Substitutions in a minibinder against a DUF1893 domain-containing protein

The binder covers a mostly helical surface near the C-terminal end of the target, a DUF1893 domain-containing protein from a Bacillota bacterium. Nonpolar side chains lie there among glutamates and lysines, and the 73-residue minibinder meets them with its first and third helices. Every structure and binding outcome here is computed, not measured.

Target sequence: MTDSEKAKELLEKGNYTLVLVSKDQIETDSLRGVHPLLNRMGKDYSSYSAADKVIGKGAAFLYILLKIKNVSCHIISKPALEIFRHYGIHVDYEKLVEHIYNHQKDGYCPVEEATSLVETPEEALPIIYETLKKLGEK

Starting binder: MSEARRIFRKIKRLFRELIRALAEGDDEKMEEIIKRLFKLLEKIFSEGLARELSEREQRNINFVARFAKAIAQ

Backbone model:
């Protein structure tokens, strides 16, 4: 069973939002939004495969910065898919949507709004930090 | 290209420049960009030009306005 298959299975069996697998190394997280990825910034996950629930453009940039090259998810946005394709990251997804809404579905996810305006991971990281700090998640 | 579209492109470019100034810690550049952003935002809203943009683009400029206000404080 591949690392990716193991990550997907663990995600489905557990109550997690993110599972990272590299051979015998397993990391899980249950925080919402981009926080599981954001809290791991500065580390090199190039040997890991990831299973996620919902991936927007902000999360896609964070995967690039973490050097993760194999990702699966339930839902991915079109902008996120385009970013993964541009950077050569393999993604397996169940459903493609136009954009990601916030948890309350009132139309906004501030991180998605902010990252819709930037084109590189280097631009995305400071805007994600400042957006969460200044505007928060509704 | 319409005037609304030209202003929208300028707002996007300045927003990306603002992000770079934030990342570099360049407070003087950040303040300069925020002033230019507010000027363009006032123009696009006060002249009713924002209504010519798509719903998504209107959300984008509203977000930039919120962000710029938060940073300026």
């Amino acid at each position: 069973m591949t690392d990716s298959e193991k990550a997907k299975e663990l995600l489905e069996k557990g109550n997690y939002t993110l599972v990272l697998v590299s051979k015998d190394q397993i990391e899980t997280d249950s925080l919402r939004g981009v926080h599981p990825l954001l809290n791991r910034m500065g580390k090199d996950y190039s040997s890991y495969s990831a299973a996620d629930k919902v991936i927007g453009k902000g999360a896609a940039f964070l995967y690039i910065l973490l050097k993760i090259k194999n990702v699966s998810c339930h839902i991915i946005s079109k902008p996120a898919l385009e970013i993964f394709r541009h950077y050569g990251i393999h993604v397996d997804y169940e459903k493609l949507v136009e954009h990601i809404y916030n948890h309350q579905k009132d139309g906004y996810c501030p991180v998605e709004e902010a990252t819709s305006l930037v084109e590189t991971p280097e631009e995305a990281l400071p805007i994600i930090y400042e957006t969460l700090k200044k505007l928060g998640e509704k | 290209m319409s005037e609304a579209r030209r202003i929208f492109r300028k707002i996007k470019r300045l927003f990306r420049e603002l992000i770079r100034a934030l990342a570099e810690g360049d407070d003087e550049k950040m303040e300069e960009i925020i002033k230019r952003l507010f000027k363009l935002l006032e123009k696009i809203f006060s002249e009713g030009l924002a209504r010519e943009l798509s719903e998504r683009e209107q959300r984008n400029i509203n977000f930039v306005a919120r962000f710029a206000k938060a940073i300026a404080q």

All substitutions are in the binder. Each variant is made from and compared with the working design, the best so far, which stays in place unless a variant is carried forward.

1. Does Ile19Arg+Phe63Val improve binding? Ile19, in helix 1, touches target Pro126 and Ile127; Phe63, in helix 3, sits among target Pro110, Glu113, Ala114, Thr131 and Leu135. Result: No, predicted binding is far worse. No reliable complex emerges, perhaps because two nonpolar contacts are disturbed at once.

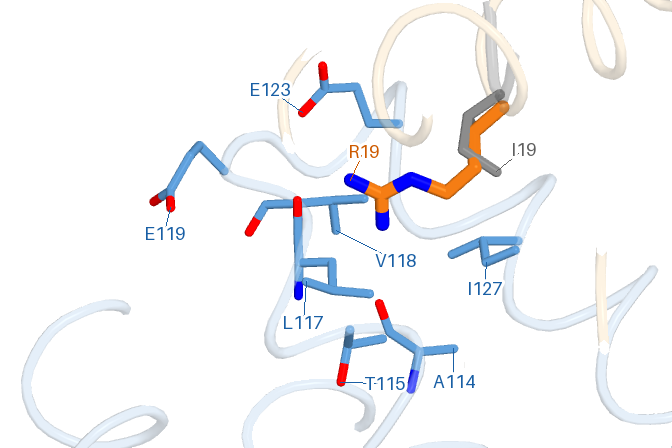
Ile19Arg overlaid on the earlier pose, with the old side chain gray, the new one orange and target residues, including Glu123 and Ile127, blue. Each close-up shows one of several predicted models, with close polar atoms joined by dashes; only those that persist from model to model count as bonds in the text.

2. Will Arg16Asp let the binder engage more strongly? Arg16, in helix 1, rests against target Glu123. Result: No, far less strongly in the prediction. The binder cannot be placed with confidence, plausibly because aspartate repels that glutamate.

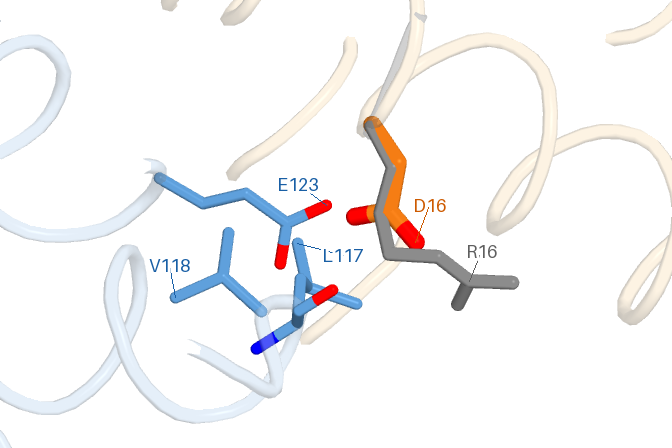
Arg16Asp overlaid on the earlier pose, with target Leu117, Val118 and Glu123.

3. Does Phe63Ala, which removes the ring lying between target Pro110 and Leu135, give tighter binding? Result: No, modelled binding is far weaker. No dependable pose remains, and a methyl group probably leaves the ring's space empty.

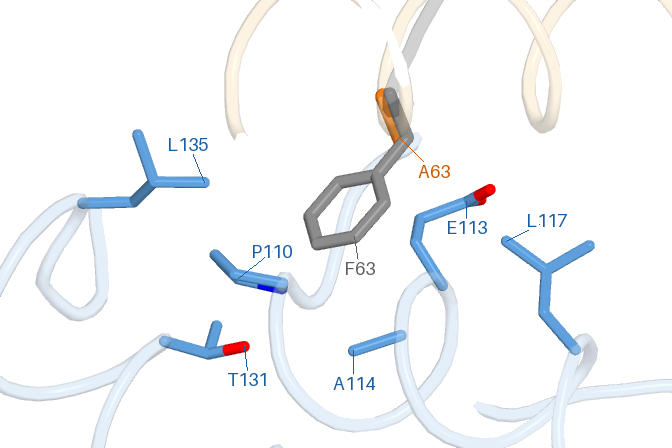
Phe63Ala overlaid on the earlier pose, with target Pro110, Ala114 and Leu135.

4. Does Arg59His+Ala70Ser make the binder bind better? In helix 3, Arg59 lies against target Tyr108 and forms a salt bridge with Glu113, while Ala70 grazes target Lys134 and Leu135. Result: No, predicted binding is worse. His59 only brushes Glu113, and Ser70 keeps alanine's faint contacts. Losing arginine's reach and charge is the likelier cause, though neither substitution is tested alone.

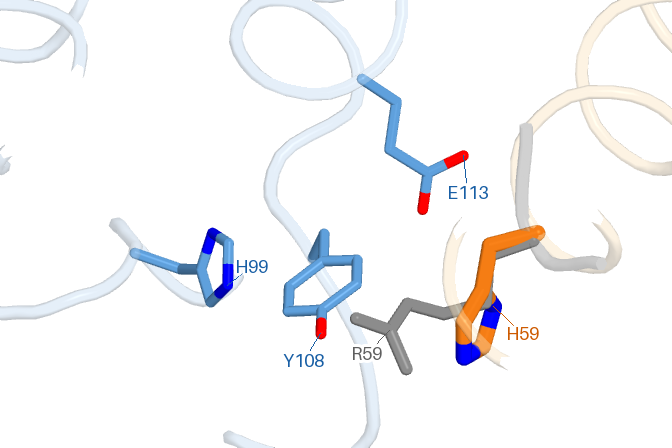
Arg59His with target His99, Tyr108 and Glu113.

5. Will Phe63Val alone strengthen engagement where the ring meets target Ala114 and Thr131? Result: No, computed engagement is far weaker. The binder's placement becomes uncertain, suggesting that valine, although nonpolar, is too short for this site.

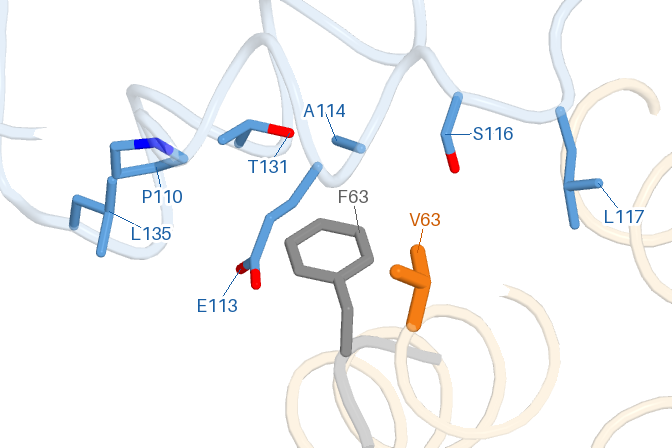
Phe63Val with target Pro110, Ala114 and Thr131.

6. Does the Ile19Leu+Leu22His variant bind more tightly? Ile19 contacts target Pro126 and Ile127, and Leu22, a turn further along, skims target Glu130. Result: No, binding is expected to be far weaker. No convincing complex forms. Altered branching at 19, a polar ring at 22, or both could be responsible.

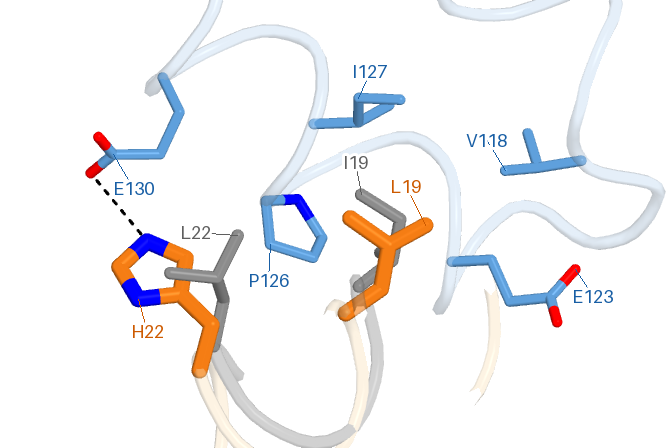
Ile19Leu+Leu22His with target Pro126, Ile127 and Glu130.

7. Does Phe67Leu improve binding? Phe67, in helix 3, leans on target Glu130 and Leu135. Result: Yes, predicted binding rises greatly, and this variant becomes the working design. Leu67 touches target Ile127, Lys134 and Leu135. Binder Arg66 and Ile71 gain contact with target Leu135 and Glu130 respectively, while binder Lys12 leaves target Leu117. The smaller side chain may let helix 3 settle more snugly.

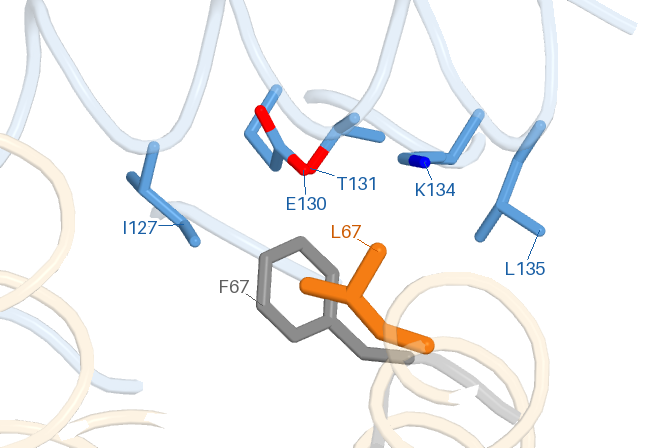
Phe67Leu with target Ile127, Glu130, Lys134 and Leu135.

8. Will Phe63Lys, replacing the ring beside target Pro110, Glu113 and Leu135, let the binder engage more strongly? Result: No, far less strongly as modelled. No trustworthy pose is found. Lysine probably cannot repay the cost of burying its charge, even with a glutamate nearby.

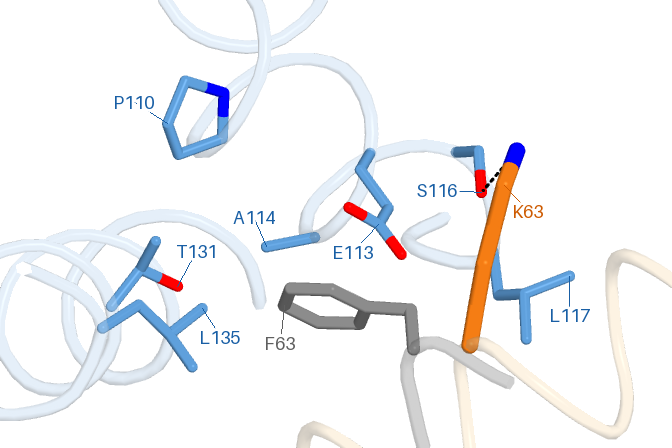
Phe63Lys with target Pro110, Glu113 and Leu135.

9. Does Phe15Trp+Ala70Ile tighten binding? Phe15, in helix 1, covers target Leu117 and Ile127; Ala70 just reaches target Lys134 and Leu135. Result: No, predicted binding is far weaker. The complex is poorly defined, and either enlarged side chain might crowd the interface.

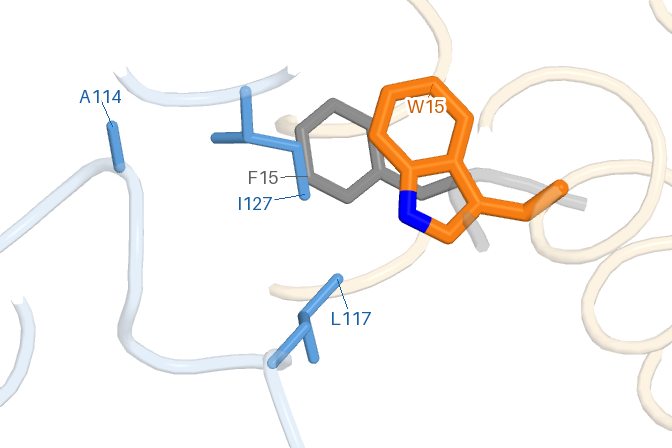
Phe15Trp with target Ala114, Leu117 and Ile127.

10. Does Leu22Gly make the binder bind better? In the working design, Leu22 rests on target Glu130. Result: No, computed binding is far worse. Gly22 makes no lasting contact. Binder Ile19 trades target Glu123 for Glu130, binder Ala23 loses target Pro126, and binder Leu67 loses target Ile127. Glycine likely removes support and loosens the helix.

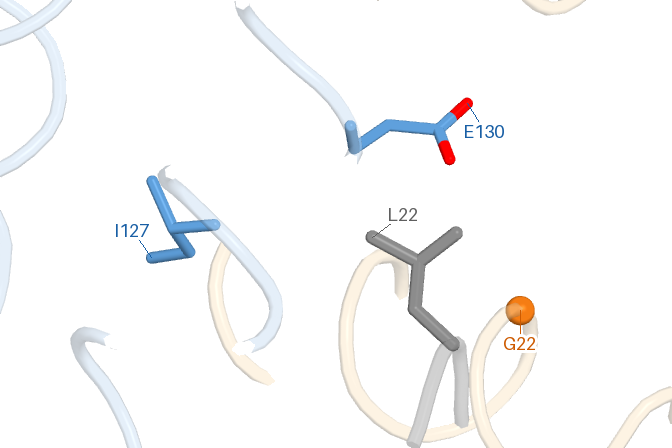
Leu22Gly with target Ile127 and Glu130.

11. Will Ala23Leu+Leu67Val strengthen engagement? Ala23, in helix 1, touches target Pro126, and Leu67 touches target Ile127, Lys134 and Leu135. Result: No, engagement is predicted to be far weaker. The binder finds no clear position. Leucine may be too bulky at 23, valine too short at 67, or both.

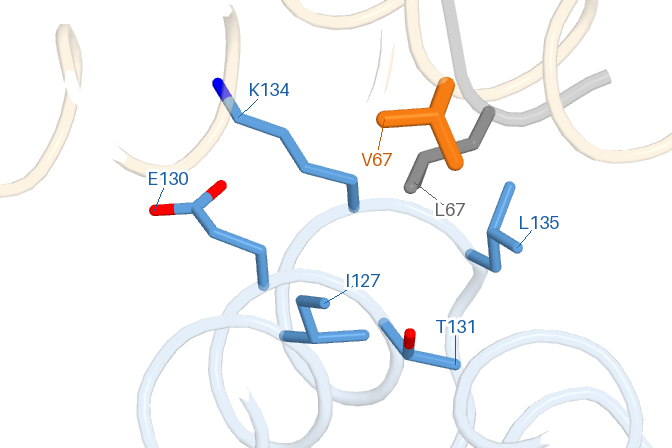
Leu67Val with target Ile127, Lys134 and Leu135.

12. Does Phe15Leu, replacing the ring that spans target Leu117 and Ile127, give tighter binding? Result: No, modelled binding is weaker. Leu15 keeps only Leu117. Binder Phe63 also picks up Leu117, but binder Leu67 loses target Lys134. Leucine seems to preserve the nonpolar character without the ring's reach.

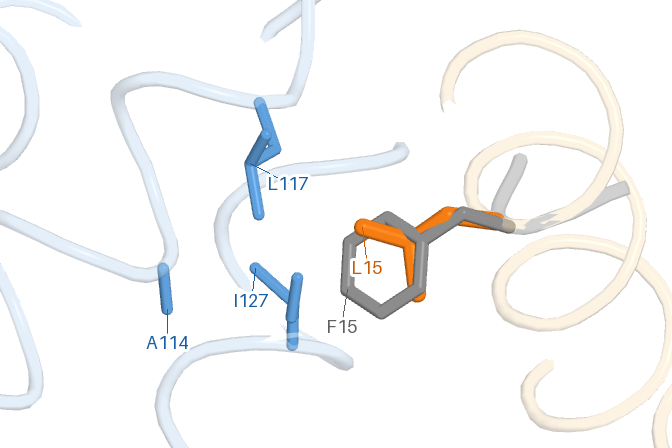
Phe15Leu with target Ala114, Leu117 and Ile127.

13. Does Ile19Met improve binding? Ile19 now sits against target Glu123, Pro126 and Ile127. Result: No, predicted binding is far worse. Met19 touches target Ile127 and Glu130. Binder Phe63 and Val64 gain target Leu117, while binder Leu67 loses Ile127. The longer, unbranched chain apparently shifts the fit of both helices.

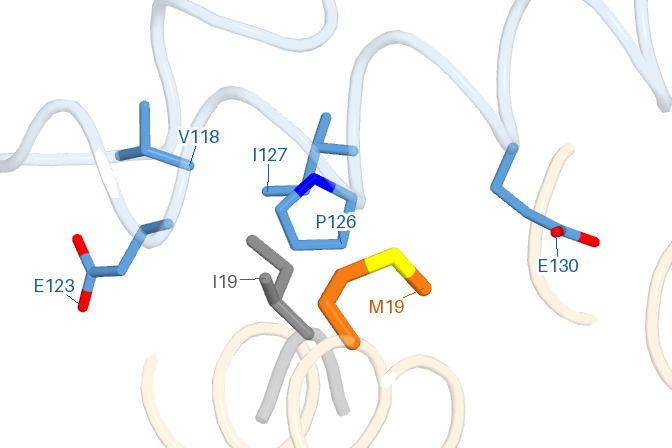
Ile19Met with target Glu123, Pro126, Ile127 and Glu130.

14. Will Arg16Asp+Phe63His let the binder engage more strongly? Arg16 now touches target Glu119 and forms a salt bridge with Glu123; Phe63 still lies between target Pro110 and Leu135. Result: No, far less strongly in the prediction. No reliable arrangement appears. Arg16Asp was already damaging alone, so the share of the smaller, more polar histidine ring is unknown.

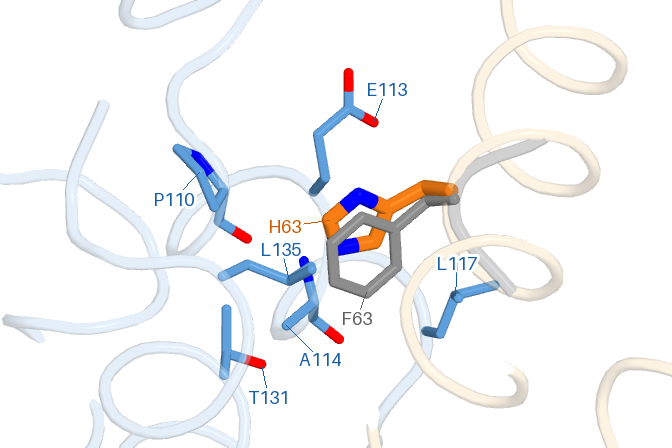
Phe63His overlaid on the earlier pose, with target Pro110, Thr131 and Leu135.

15. Does Arg16Glu, at the contact with target Glu119 and Glu123, tighten binding? Result: No, computed binding is far weaker. The binder's position is unresolved. Glutamate fares poorly just as the shorter aspartate does, which points to charge repulsion.

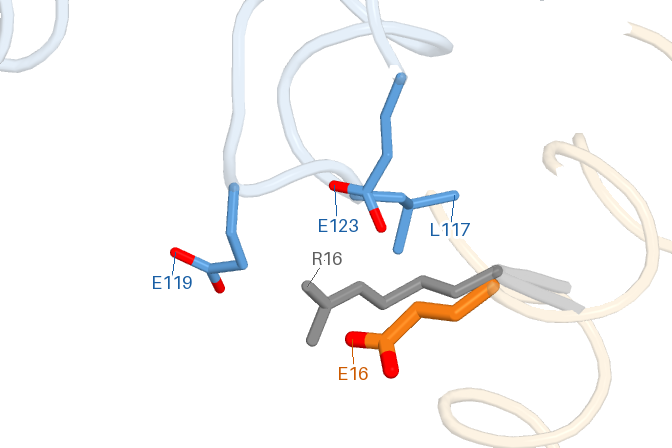
Arg16Glu overlaid on the earlier pose, with target Leu117, Glu119 and Glu123.

16. Does Phe15Arg make the binder bind better where the ring covers target Leu117 and Ile127? Result: No, predicted binding is far worse. No credible complex results, probably because a charged group suits these nonpolar partners poorly.

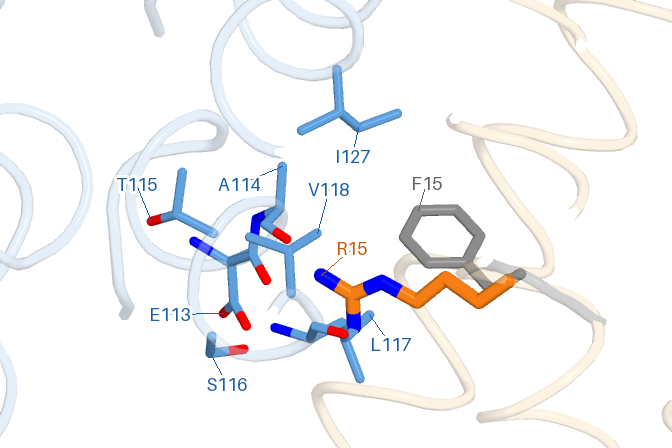
Phe15Arg overlaid on the earlier pose, with target Ala114, Leu117 and Ile127.

17. Will Ala23Val+Arg59Glu strengthen engagement? Ala23 touches target Pro126, and Arg59 now lies along target Tyr108 and hydrogen-bonds to it. Result: No, modelled engagement is far weaker. Val23 retains Pro126, but Glu59 has no consistent partner. Loss of Tyr108 and repulsion from target Glu113 are plausible causes, though valine may contribute.

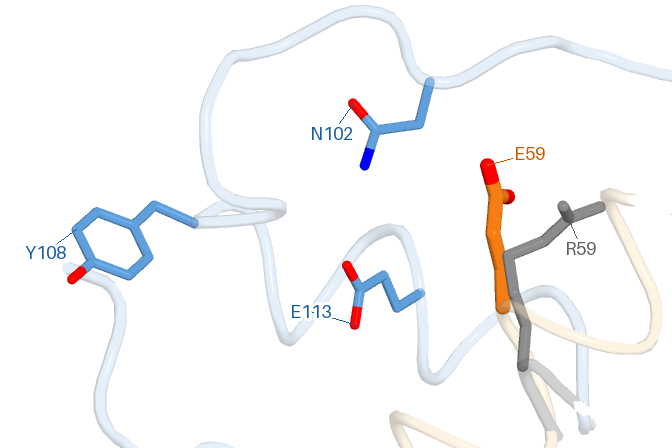
Arg59Glu with target Asn102, Tyr108 and Glu113.

18. Does the Leu22Ile+Lys35Arg variant bind more tightly? Leu22 contacts target Glu130, while Lys35, in helix 2, has no stable target contact. Result: Yes, it is predicted to bind more tightly, and both substitutions are carried forward. Ile22 still touches Glu130 and Arg35 gains no partner, so the contacts neither explain the gain nor show which substitution provides it.

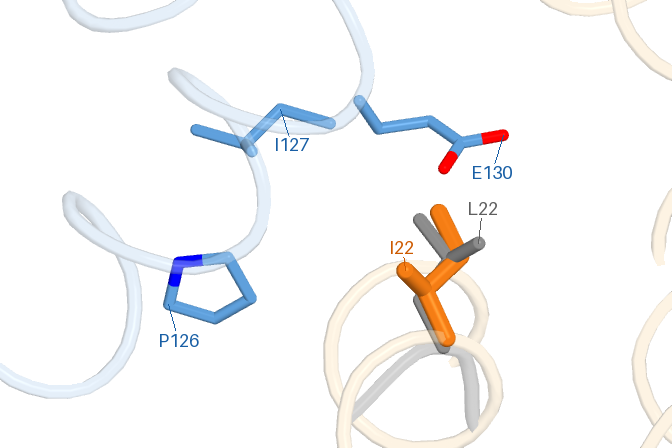
Leu22Ile with target Pro126, Ile127 and Glu130.

19. Does Arg16Phe+Phe63Asn improve binding? Arg16 now forms salt bridges with target Glu119 and Glu123, and Phe63 remains among target Pro110, Ala114 and Leu135. Result: No, predicted binding is far worse. The binder has no settled placement, which could reflect the lost charge pairing, the lost ring at 63, or both.

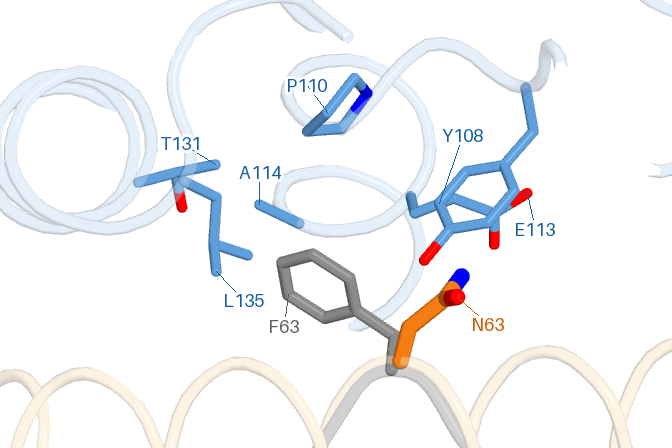
Phe63Asn overlaid on the earlier pose, with target Pro110, Ala114 and Leu135.

The best design overall is variant 18, which differs from the start by Leu22Ile+Lys35Arg+Phe67Leu. It is predicted to bind far better than the starting binder, and its interface is modelled with confidence.

Final binder: MSEARRIFRKIKRLFRELIRAIAEGDDEKMEEIIRRLFKLLEKIFSEGLARELSEREQRNINFVARLAKAIAQ

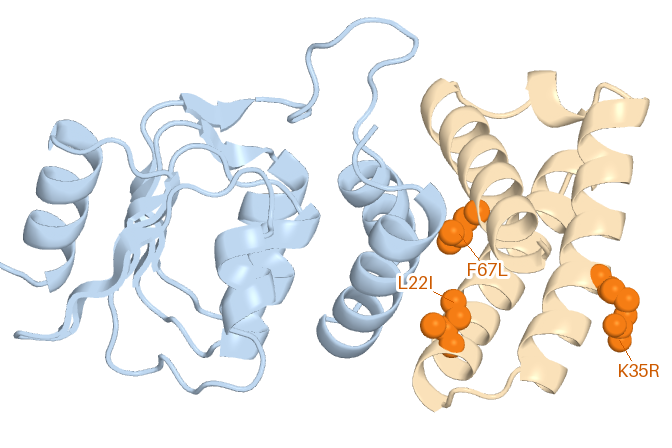
The final complex, with the target pale blue, the binder pale orange and the side chains changed by Leu22Ile+Lys35Arg+Phe67Leu as orange spheres.

What does this target want from a binder? The predictions favor a closely fitted nonpolar core. On helix 3, that means phenylalanine at 63, among target Pro110, Glu113, Ala114, Thr131 and Leu135, and leucine in preference to phenylalanine at 67. On helix 1, it means phenylalanine at 15 across target Leu117 and Ile127, isoleucine at 19 against target Pro126 and Ile127, and a branched nonpolar residue at 22 beside target Glu130. Alanine stays at 23, although larger residues there are tested only alongside other substitutions.

Around this core, the predictions favor arginine at 16, facing target Glu119 and Glu123, and probably at 59, facing target Tyr108 and Glu113. Binder Asn60 also hydrogen-bonds to target Ser116, but no variant tests its importance. The changes to avoid, as modelled, are acidic residues at 16, small residues or lysine at 63, arginine or the shorter leucine at 15, methionine at 19 and glycine at 22. Even among nonpolar side chains, size and shape appear to decide the fit.